# Designing an antibody against a DUF2914 domain-containing protein

The target is a DUF2914 domain-containing protein from Cytophagales: MTFEPTSQLLAFVLPMSFRKGDLTFSRATNARDEIHISVAPDTKPRHVVSTAQLAKGIWRVVLNWSDGRLQYHDEKEISVV

The starting antibody Fv, with its heavy (H:) and light (L:) chains each numbered sequentially: VH: QVQLVQSGAEVKKPGSSVKVSCKASGGTNSIKPVSWVRQAPGQGLEWMGWINTSTDRTNYAQKFQGRVIITADESSNTAYMELNSLKSEDTAVYYCAKGLDNEDGYIYDLQSFTLAIWGQGTMVTVSS VL: DIVLTQTPLSLPVSLGDQASISCRSSQSLLDSNGNTNLHWYLQKPGQSPKLLIYKVSNRFSGVPDRFSGSGSGTDFTLKISRVEAEDLGVYFCSQTDVYVRITFGAGTKLELK

Co-folded model of the target and the binder:
Amino acid sequence: MTFEPTSQLLAFVLPMSFRKGDLTFSRATNARDEIHISVAPDTKPRHVVSTAQLAKGIWRVVLNWSDGRLQYHDEKEISVV
Amino acid sequence: QVQLVQSGAEVKKPGSSVKVSCKASGGTNSIKPVSWVRQAPGQGLEWMGWINTSTDRTNYAQKFQGRVIITADESSNTAYMELNSLKSEDTAVYYCAKGLDNEDGYIYDLQSFTLAIWGQGTMVTVSS
Amino acid sequence: DIVLTQTPLSLPVSLGDQASISCRSSQSLLDSNGNTNLHWYLQKPGQSPKLLIYKVSNRFSGVPDRFSGSGSGTDFTLKISRVEAEDLGVYFCSQTDVYVRITFGAGTKLELK
Repeated sequence: MTFEPTSQLLAFVLPMSFRKGDLTFSRATNARDEIHISVAPDTKPRHVVSTAQLAKGIWRVVLNWSDGRLQYHDEKEISVV
Repeated sequence: QVQLVQSGAEVKKPGSSVKVSCKASGGTNSIKPVSWVRQAPGQGLEWMGWINTSTDRTNYAQKFQGRVIITADESSNTAYMELNSLKSEDTAVYYCAKGLDNEDGYIYDLQSFTLAIWGQGTMVTVSS
Repeated sequence: DIVLTQTPLSLPVSLGDQASISCRSSQSLLDSNGNTNLHWYLQKPGQSPKLLIYKVSNRFSGVPDRFSGSGSGTDFTLKISRVEAEDLGVYFCSQTDVYVRITFGAGTKLELK
């Protein structure tokens, strides 16, 4: 996952064969403030999500996805300015 | 019934600035987010930018970057658009508009930038 | 920037006609969340624009069911099943892109023959 703060974007790459994807943003100090985004299949492996509606501060970002057999996990902390 | 009420018409000289206000009244009195859109005489609609006070974020159309400043005062439910270095092509009706309310941080989609409620418009005339 | 091309630019009709307005985008409007952020507005003479349809096909509150939206990807259509006098004006399509930037089509003027 790559966070582009000046463009207000989060970018990530998934294999074309992925079946389910979920992206979760949570506050580093309060997990109850969660934002969930379903990731839909696309003709391109690169996916881009806007961070423009996130409040300024530190966010924990979790990408969970599945190819139908296994589940995969990626995690990043971002600083929204 | 939420309403957006804008400040009155203005006549400006080239090189000056204008600041248009947009007050939300009735209903929830919320300004999260608020967009500014202009329409030159006989022309289409042109988005200028938005402010989202629930996130303290602004976004400006590239054409206006460096000339437009969008601000808000939550205590008065008022948003402002300031356009600097005015030229004659800035003559237009300036609208504020807001989307559907869903800004508590648990729902993420772009529906709040669907312009559901519009102000009455403010005519700004730039002439020498 | 995403360009929205509306056709026709002028649409003369008689009252009671069906009307159809096209909006074509320079790139797909499907976002990573599976939503398509394509909207339709009507601006009557001397008035502010008003929202008609959001996210392709959803009628805004108070919009008559004679208005319908359809489309996907890059091609979108607004239909009016039976044009009434109150439907006359300029119709704009609009989109919100991944950068949360908004663009509009040039407009389609629905007018009496």

All structures and binding outcomes here are computational predictions, and none has been measured.

## L:G34L/L:Y99T

The first design makes L:G34L in CDR-L1 and L:Y99T in CDR-L3. The starting antibody, our first reference, has no reliable placement on the target, so neither original residue has known contacts. The pair is predicted to bind more weakly. Its placement is also uncertain, leaving no structural explanation, and the reference stays.

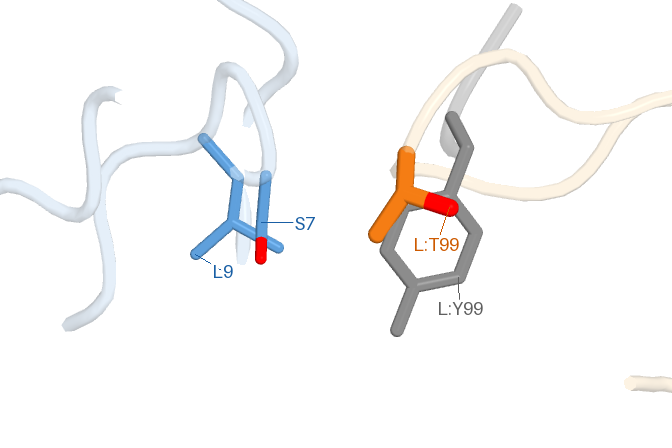
L:Y99T near the target's Ser7 and Leu9, with the old side chain in gray, the new one in orange and target residues in blue. These views use one predicted model apiece and draw its polar contacts as dashes; the text counts only contacts that most of the models share.

## H:T55R/H:Y106S/L:S32G

Next come H:T55R in CDR-H2, H:Y106S in CDR-H3 and L:S32G in CDR-L1, again with no known contacts for the old residues. This design underperforms in silico and is dropped. It still finds no dependable binding mode, and the mutations' effects cannot be separated.

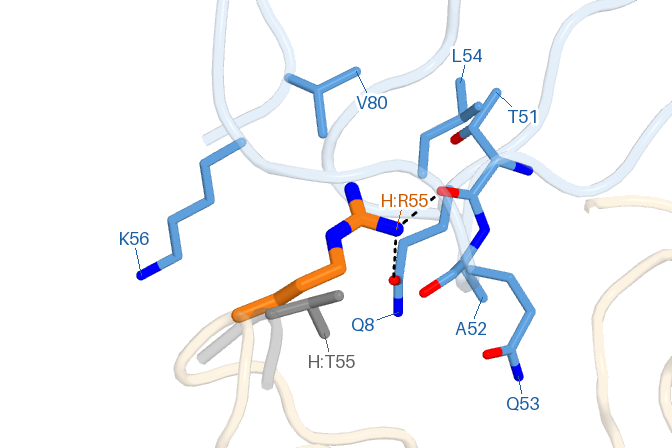
H:T55R with target residues including Gln8, Gln53, Leu54 and Lys56.

## L:S32T/L:N33D

L:S32T adds a methyl group and L:N33D a negative charge at neighboring CDR-L1 positions, whose contacts are so far undefined. Together they are predicted to be beneficial, and this design becomes the reference.

A credible complex now appears. L:Thr32 rests against the target's Val39, His47 and Val49, pairs its backbone with that of Ala40, and hydrogen-bonds to the Val48 backbone. L:Asp33 only grazes target residues Ile37, Ser38 and Ala40. The loop seems to have found a foothold on the target's strands, though neither mutation can take the credit alone.

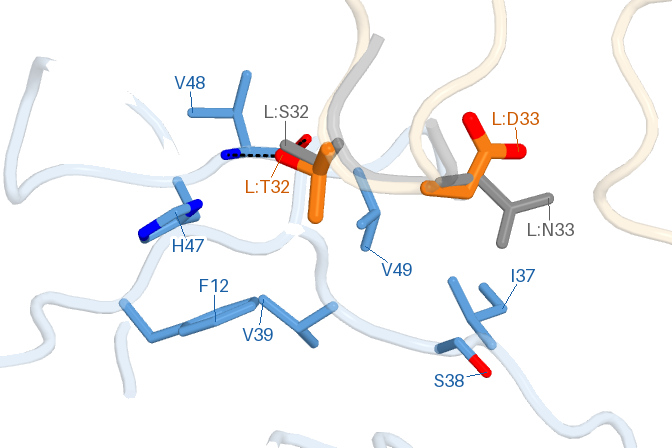
L:S32T/L:N33D beside target residues including Ser38, Val39, His47, Val48 and Val49.

## H:P33R

H:P33R replaces a CDR-H1 proline that makes no lasting contact with the target. The design is predicted to bind much more tightly and takes over as the reference.

H:Arg33 hydrogen-bonds to the target's Gln53, and CDR-H2 closes in on the same residue: H:Trp50 and H:Arg57 lie against it, while H:Thr55 bonds to its backbone. Meanwhile, H:Tyr108 gives up its contacts with target residues Ile37, Val49 and Ser50. Arginine has the reach and hydrogen-bond donors that proline lacks, and the gain probably reflects the wider rearrangement around Gln53 as well as the new bond.

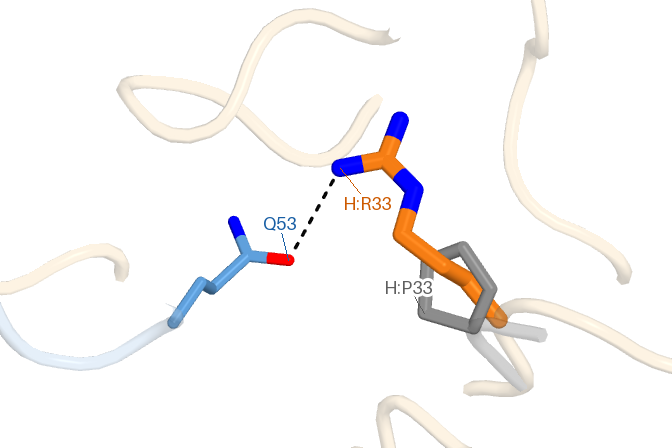
H:P33R and the target's Gln53.

## H:N52L/L:T32S

H:N52L removes a CDR-H2 amide that hydrogen-bonds to the target's Gln53. L:T32S trims the threonine that touches target residues Val39 and Val49 and bonds to the backbones of Ala40 and Val48. The combination is predicted to be very harmful, so the reference holds.

The complex is no longer well defined. Serine keeps threonine's hydroxyl, whereas leucine cannot replace asparagine's side-chain hydrogen bonding. That makes H:N52L the likelier cause, although this pair cannot prove it.

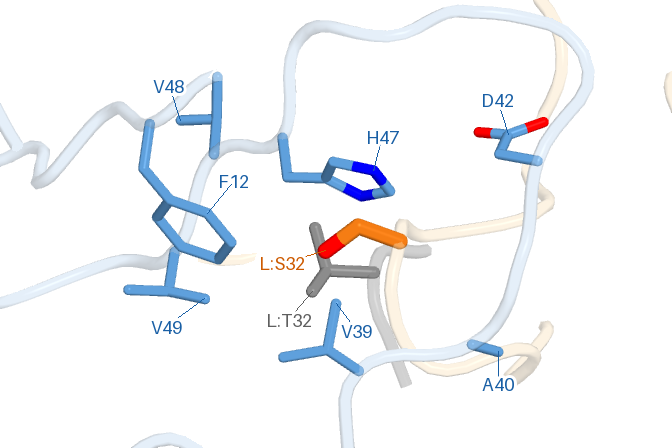
L:T32S among target residues including Val39, Ala40, His47, Val48 and Val49.

## H:F113I

H:F113I swaps an aromatic ring in CDR-H3, which only brushes the target's Gln53, for a smaller branched side chain. The design underperforms badly in silico and is set aside. The antibody loses its clear placement, which so faint a contact does not explain. Perhaps the ring supports the shape of CDR-H3.

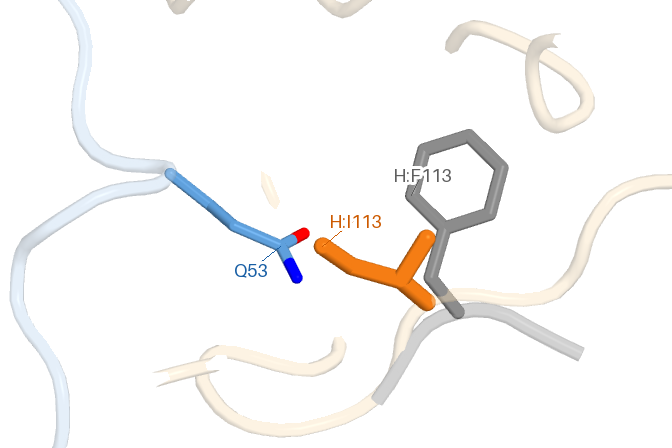
H:F113I near the target's Gln53.

## H:R57K/H:L110P/L:G34S

This design combines H:R57K, H:L110P and L:G34S. H:Arg57 hydrogen-bonds to the backbones of the target's Thr51 and Leu54 and lies along Gln53, Leu54 and Lys56. H:Leu110 touches target residues Ile35 and Gln53, bonding to the latter through its own backbone, and L:Gly34 just skims Ala40.

Predicted binding is far worse, with no trustworthy complex, and the reference is unchanged. Lysine offers fewer donors than arginine, and proline restricts the backbone and removes its NH, so either could be disruptive. The individual effects are not resolved here.

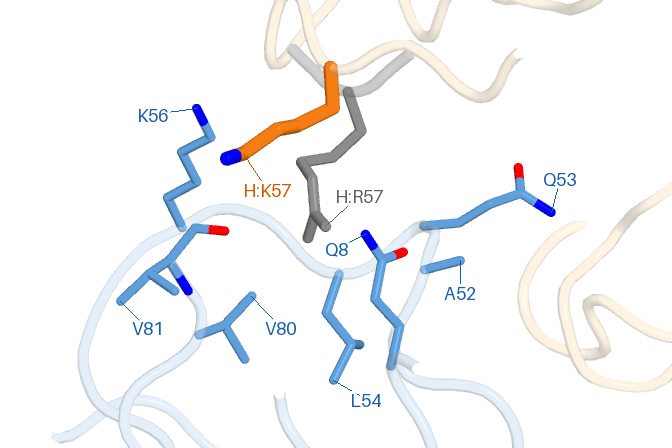
H:R57K with target residues including Ala52, Gln53, Leu54 and Lys56.

## H:T55D/L:D33S

H:T55D changes a threonine that bonds to the target's Gln53 backbone and nestles against Gln53, Leu54 and Ala55. L:D33S changes an aspartate in glancing contact with target residues Ile37, Ser38 and Ala40. The pair is predicted to be strongly deleterious and is discarded.

No stable placement emerges. Aspartate may be a poor substitute for a neutral hydroxyl held close to the target's backbone, but the loss of L:Asp33 could matter too.

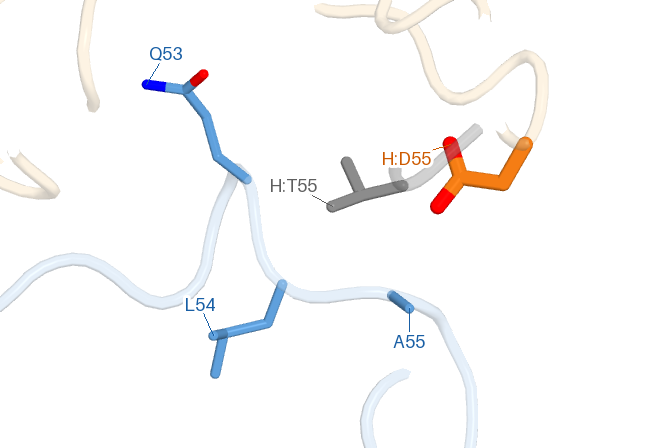
H:T55D beside the target's Gln53, Leu54 and Ala55.

## H:S112D

H:S112D adds a charge in CDR-H3, where the serine hydrogen-bonds to the target's Gln53 through its own backbone. The mutation is predicted to be neutral, and the reference stays.

H:Asp112 now makes only slight contact with Gln53. H:Leu110 gains contacts with the target's Phe25, Ile37 and Leu54 but stops resting against Gln53, H:Arg33 loses its bond to Gln53, and H:Gln111 leaves Ile37. The gains and losses may roughly cancel.

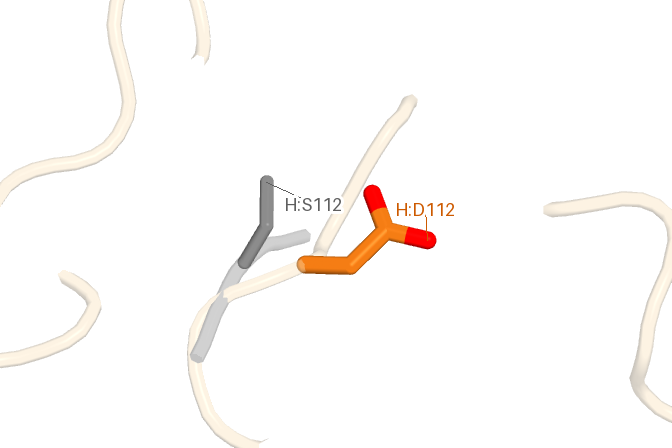
H:S112D, with no target residue close enough to be drawn.

## H:R57K

Here H:R57K is made alone, keeping the positive charge of the arginine that runs along the target's Gln53, Leu54 and Lys56 and bonds to the Thr51 and Leu54 backbones. The design is predicted to bind much more weakly and is not kept.

With the binding mode no longer defined, charge alone appears insufficient. Arginine's flat guanidinium group can bridge backbone carbonyls in a way that lysine's single amine probably cannot. This mutation could by itself account for the result of H:R57K/H:L110P/L:G34S.

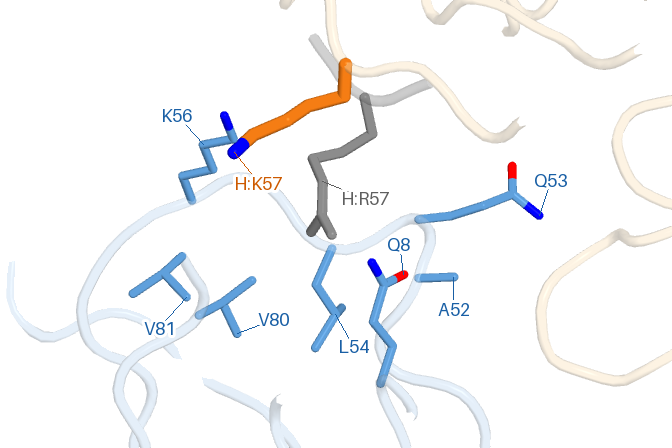
H:R57K near target residues including Gln8, Gln53, Leu54 and Lys56.

## H:R57T/L:L30Y

H:R57T puts a short polar residue in place of the same loop-binding arginine, and L:L30Y enlarges a CDR-L1 leucine that lightly touches the target's Asp42. This design falls far short of the reference in silico and is dropped. Its placement is unreliable. Threonine is probably too short to reach the backbone groups that arginine holds, while the tyrosine's effect remains unknown.

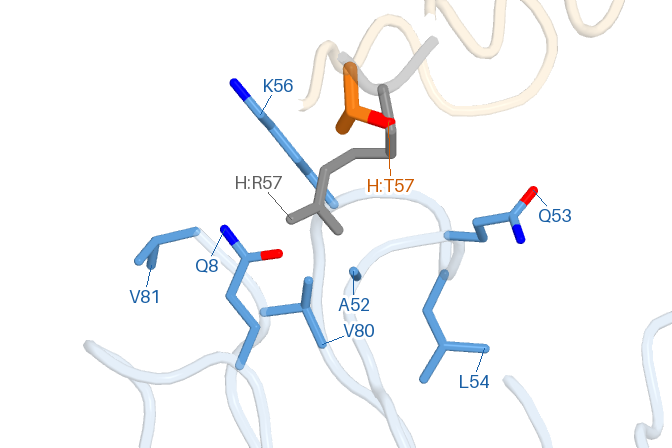
H:R57T with target residues including Ala52, Gln53, Leu54 and Lys56.

## H:R57L/L:Y99A

H:R57L makes that arginine's position purely hydrophobic, while L:Y99A removes a CDR-L3 ring that leans on the target's Leu9. The predicted effect is severely harmful, and the reference holds.

Again there is no convincing complex. Leucine's side chain cannot hydrogen-bond to the target's loop, which fits the results for lysine and threonine. Losing the Leu9 contact may add to the cost.

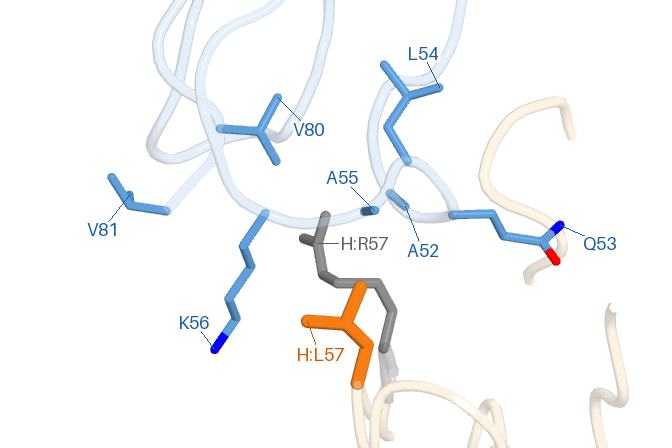
H:R57L beside target residues including Gln53, Leu54, Ala55 and Lys56.

## H:L110I

H:L110I moves the branch point of the CDR-H3 leucine that touches the target's Ile35 and Gln53 and makes a backbone hydrogen bond to Gln53. The design is predicted to bind worse and is not carried forward.

H:Ile110 keeps those interactions and even reaches the target's Ile37, but H:Arg57 loses its bond to the Thr51 backbone. Branching closer to the main chain may shift the fit enough to disturb CDR-H2. An added hydrophobic contact need not be a net gain.

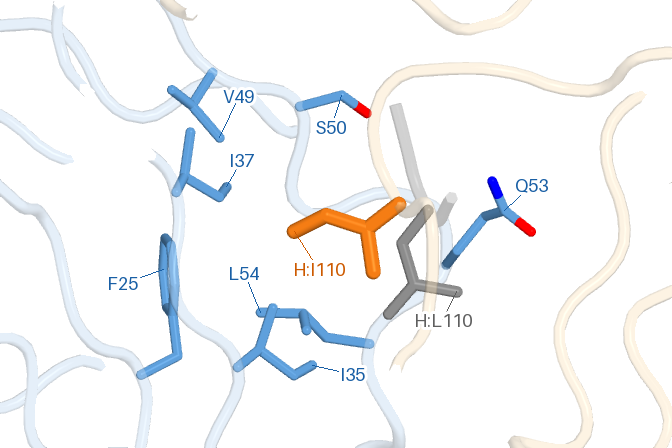
H:L110I among target residues including Phe25, Ile35, Ile37, Gln53 and Leu54.

## H:W50T/H:T55L/H:R57N

H:W50T, H:T55L and H:R57N all alter CDR-H2. H:Trp50 covers the target's Ala52 and Gln53, H:Thr55 bonds to the Gln53 backbone, and H:Arg57 bonds to the Thr51 and Leu54 backbones. Binding is predicted to be far weaker, so the reference remains.

The model cannot settle on a complex. Removing an aromatic face, a hydroxyl and a guanidinium together probably dismantles the grip on this target loop, though the blame cannot be apportioned.

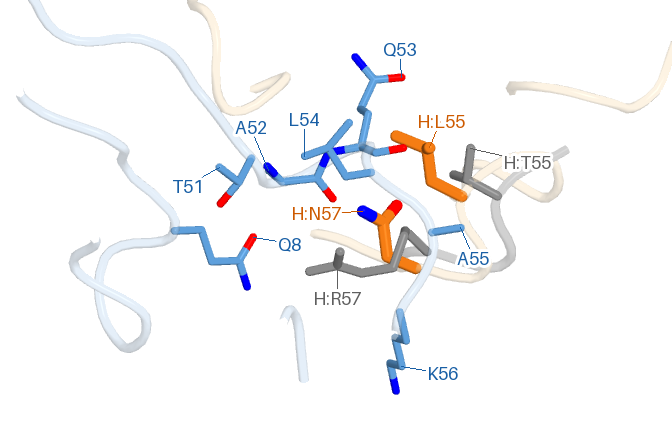
H:T55L/H:R57N along the target's loop from Thr51 to Lys56, with Gln8 also drawn.

## H:S112D/L:D31Q/L:T32S

This design joins H:S112D with L:D31Q and L:T32S. H:Ser112 bonds through its backbone to the target's Gln53, and L:Asp31 has no persistent target contact. L:Thr32 touches target residues Val39 and Val49 and bonds to the Ala40 and Val48 backbones. The combination outperforms the reference in silico and replaces it.

H:Asp112 keeps the bond to Gln53 this time, and L:Gln31 remains off the target. L:Ser32 preserves the bonds to Ala40 and Val48 while resting against His47 instead of the valines. These contacts do not clearly explain the gain. H:S112D was neutral alone, so the light-chain mutations may contribute, by themselves or together with it. Serine's acceptability here also strengthens the suspicion that H:N52L caused the earlier loss.

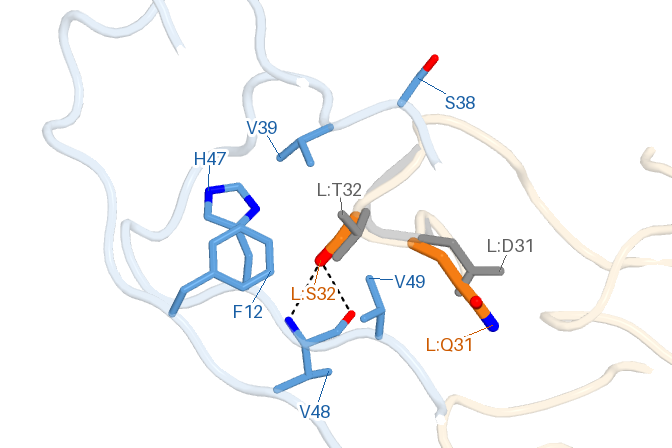
L:D31Q/L:T32S beside target residues including Val39, His47, Val48 and Val49.

## H:S54G/H:N102D/H:I107N

H:S54G in CDR-H2 comes with H:N102D and H:I107N in CDR-H3. None of the original residues touches the target consistently. The set is predicted to be highly deleterious and is discarded. The complex becomes uncertain, and lost direct contacts offer no explanation.

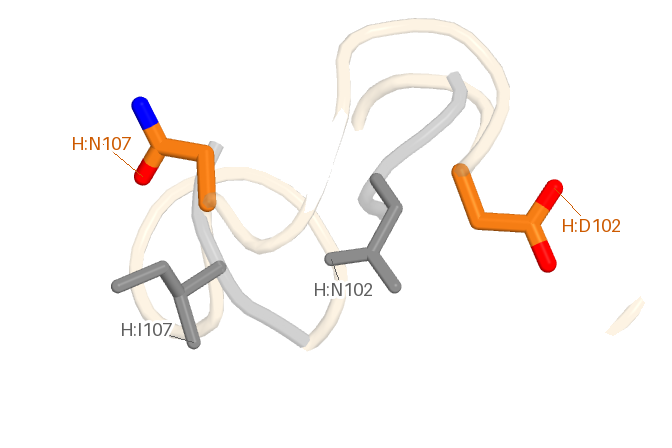
H:N102D/H:I107N, with no target residue near enough to be shown.

## H:S54G/H:I107N

H:S54G and H:I107N are now tested as a pair, again replacing residues with no regular target contact. This design is predicted to bind far worse, so the reference stays. It has no dependable placement even with H:Asn102 intact. Glycine may loosen CDR-H2, or asparagine may remove hydrophobic support within CDR-H3, but both ideas are conjecture.

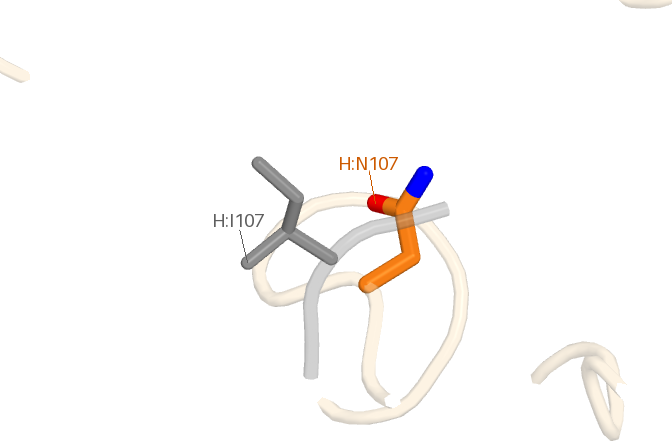
H:I107N, with no target residue within drawing range.

## H:N102D

H:N102D alone turns an amide with no sustained target contact into a carboxylate of similar size. It heavily underperforms in silico and is dropped. The binding mode is lost for reasons the contacts do not reveal. A new charge next to H:Asp101, H:Glu103 and H:Asp104 might change how CDR-H3 folds.

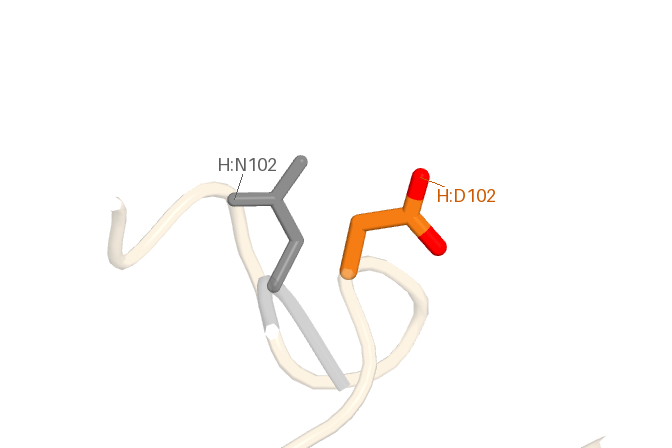
H:N102D, with no target residue close enough to appear.

## What this target wants from a binder

The best design overall is the reference established by H:S112D/L:D31Q/L:T32S, which is predicted to bind far better than the start and has a confidently modelled interface. It carries H:P33R/H:S112D/L:D31Q/L:N33D, with L:Ser32 restored.

Its sequence is: VH: QVQLVQSGAEVKKPGSSVKVSCKASGGTNSIKRVSWVRQAPGQGLEWMGWINTSTDRTNYAQKFQGRVIITADESSNTAYMELNSLKSEDTAVYYCAKGLDNEDGYIYDLQDFTLAIWGQGTMVTVSS VL: DIVLTQTPLSLPVSLGDQASISCRSSQSLLQSDGNTNLHWYLQKPGQSPKLLIYKVSNRFSGVPDRFSGSGSGTDFTLKISRVEAEDLGVYFCSQTDVYVRITFGAGTKLELK

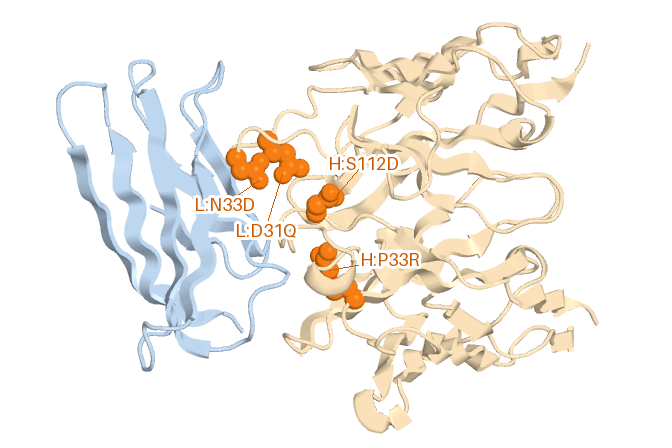
The whole final complex, with the target in pale blue, the binder in pale orange and side chains that differ from the start as orange spheres.

The predictions favor surrounding the target's Thr51 to Lys56 loop, especially Gln53, with hydrogen-bonding partners. H:Arg33 and H:Asn52 bond to Gln53, H:Thr55 bonds to its backbone, and H:Trp50 supplies an aromatic face. H:Arg57 binds the loop's backbone and, in the final model, the target's Gln8. The two arginines have the clearest support from single mutations.

In CDR-H3, the backbones of H:Leu110 and H:Asp112 also engage Gln53. Leucine is preferred over isoleucine against the target's Ile35, and the long polar H:Gln111 lies over Ile37, Val49 and Ser50, bonding to the Ser50 backbone.

The light chain holds the target's strands. A small hydroxyl-bearing residue suits its position 32, which bonds to the target's Ala40 and Val48 backbones, while L:Val98 and L:Tyr99 provide hydrophobic cover for the target's Leu9.

The predictions argue against replacing H:Arg57, even with lysine, or stripping hydrogen-bonding groups from CDR-H2. They also favor keeping H:Phe113 and H:Asn102, and treating H:Ser54 and H:Ile107 with caution: a residue that hardly meets the target may still shape a loop that does.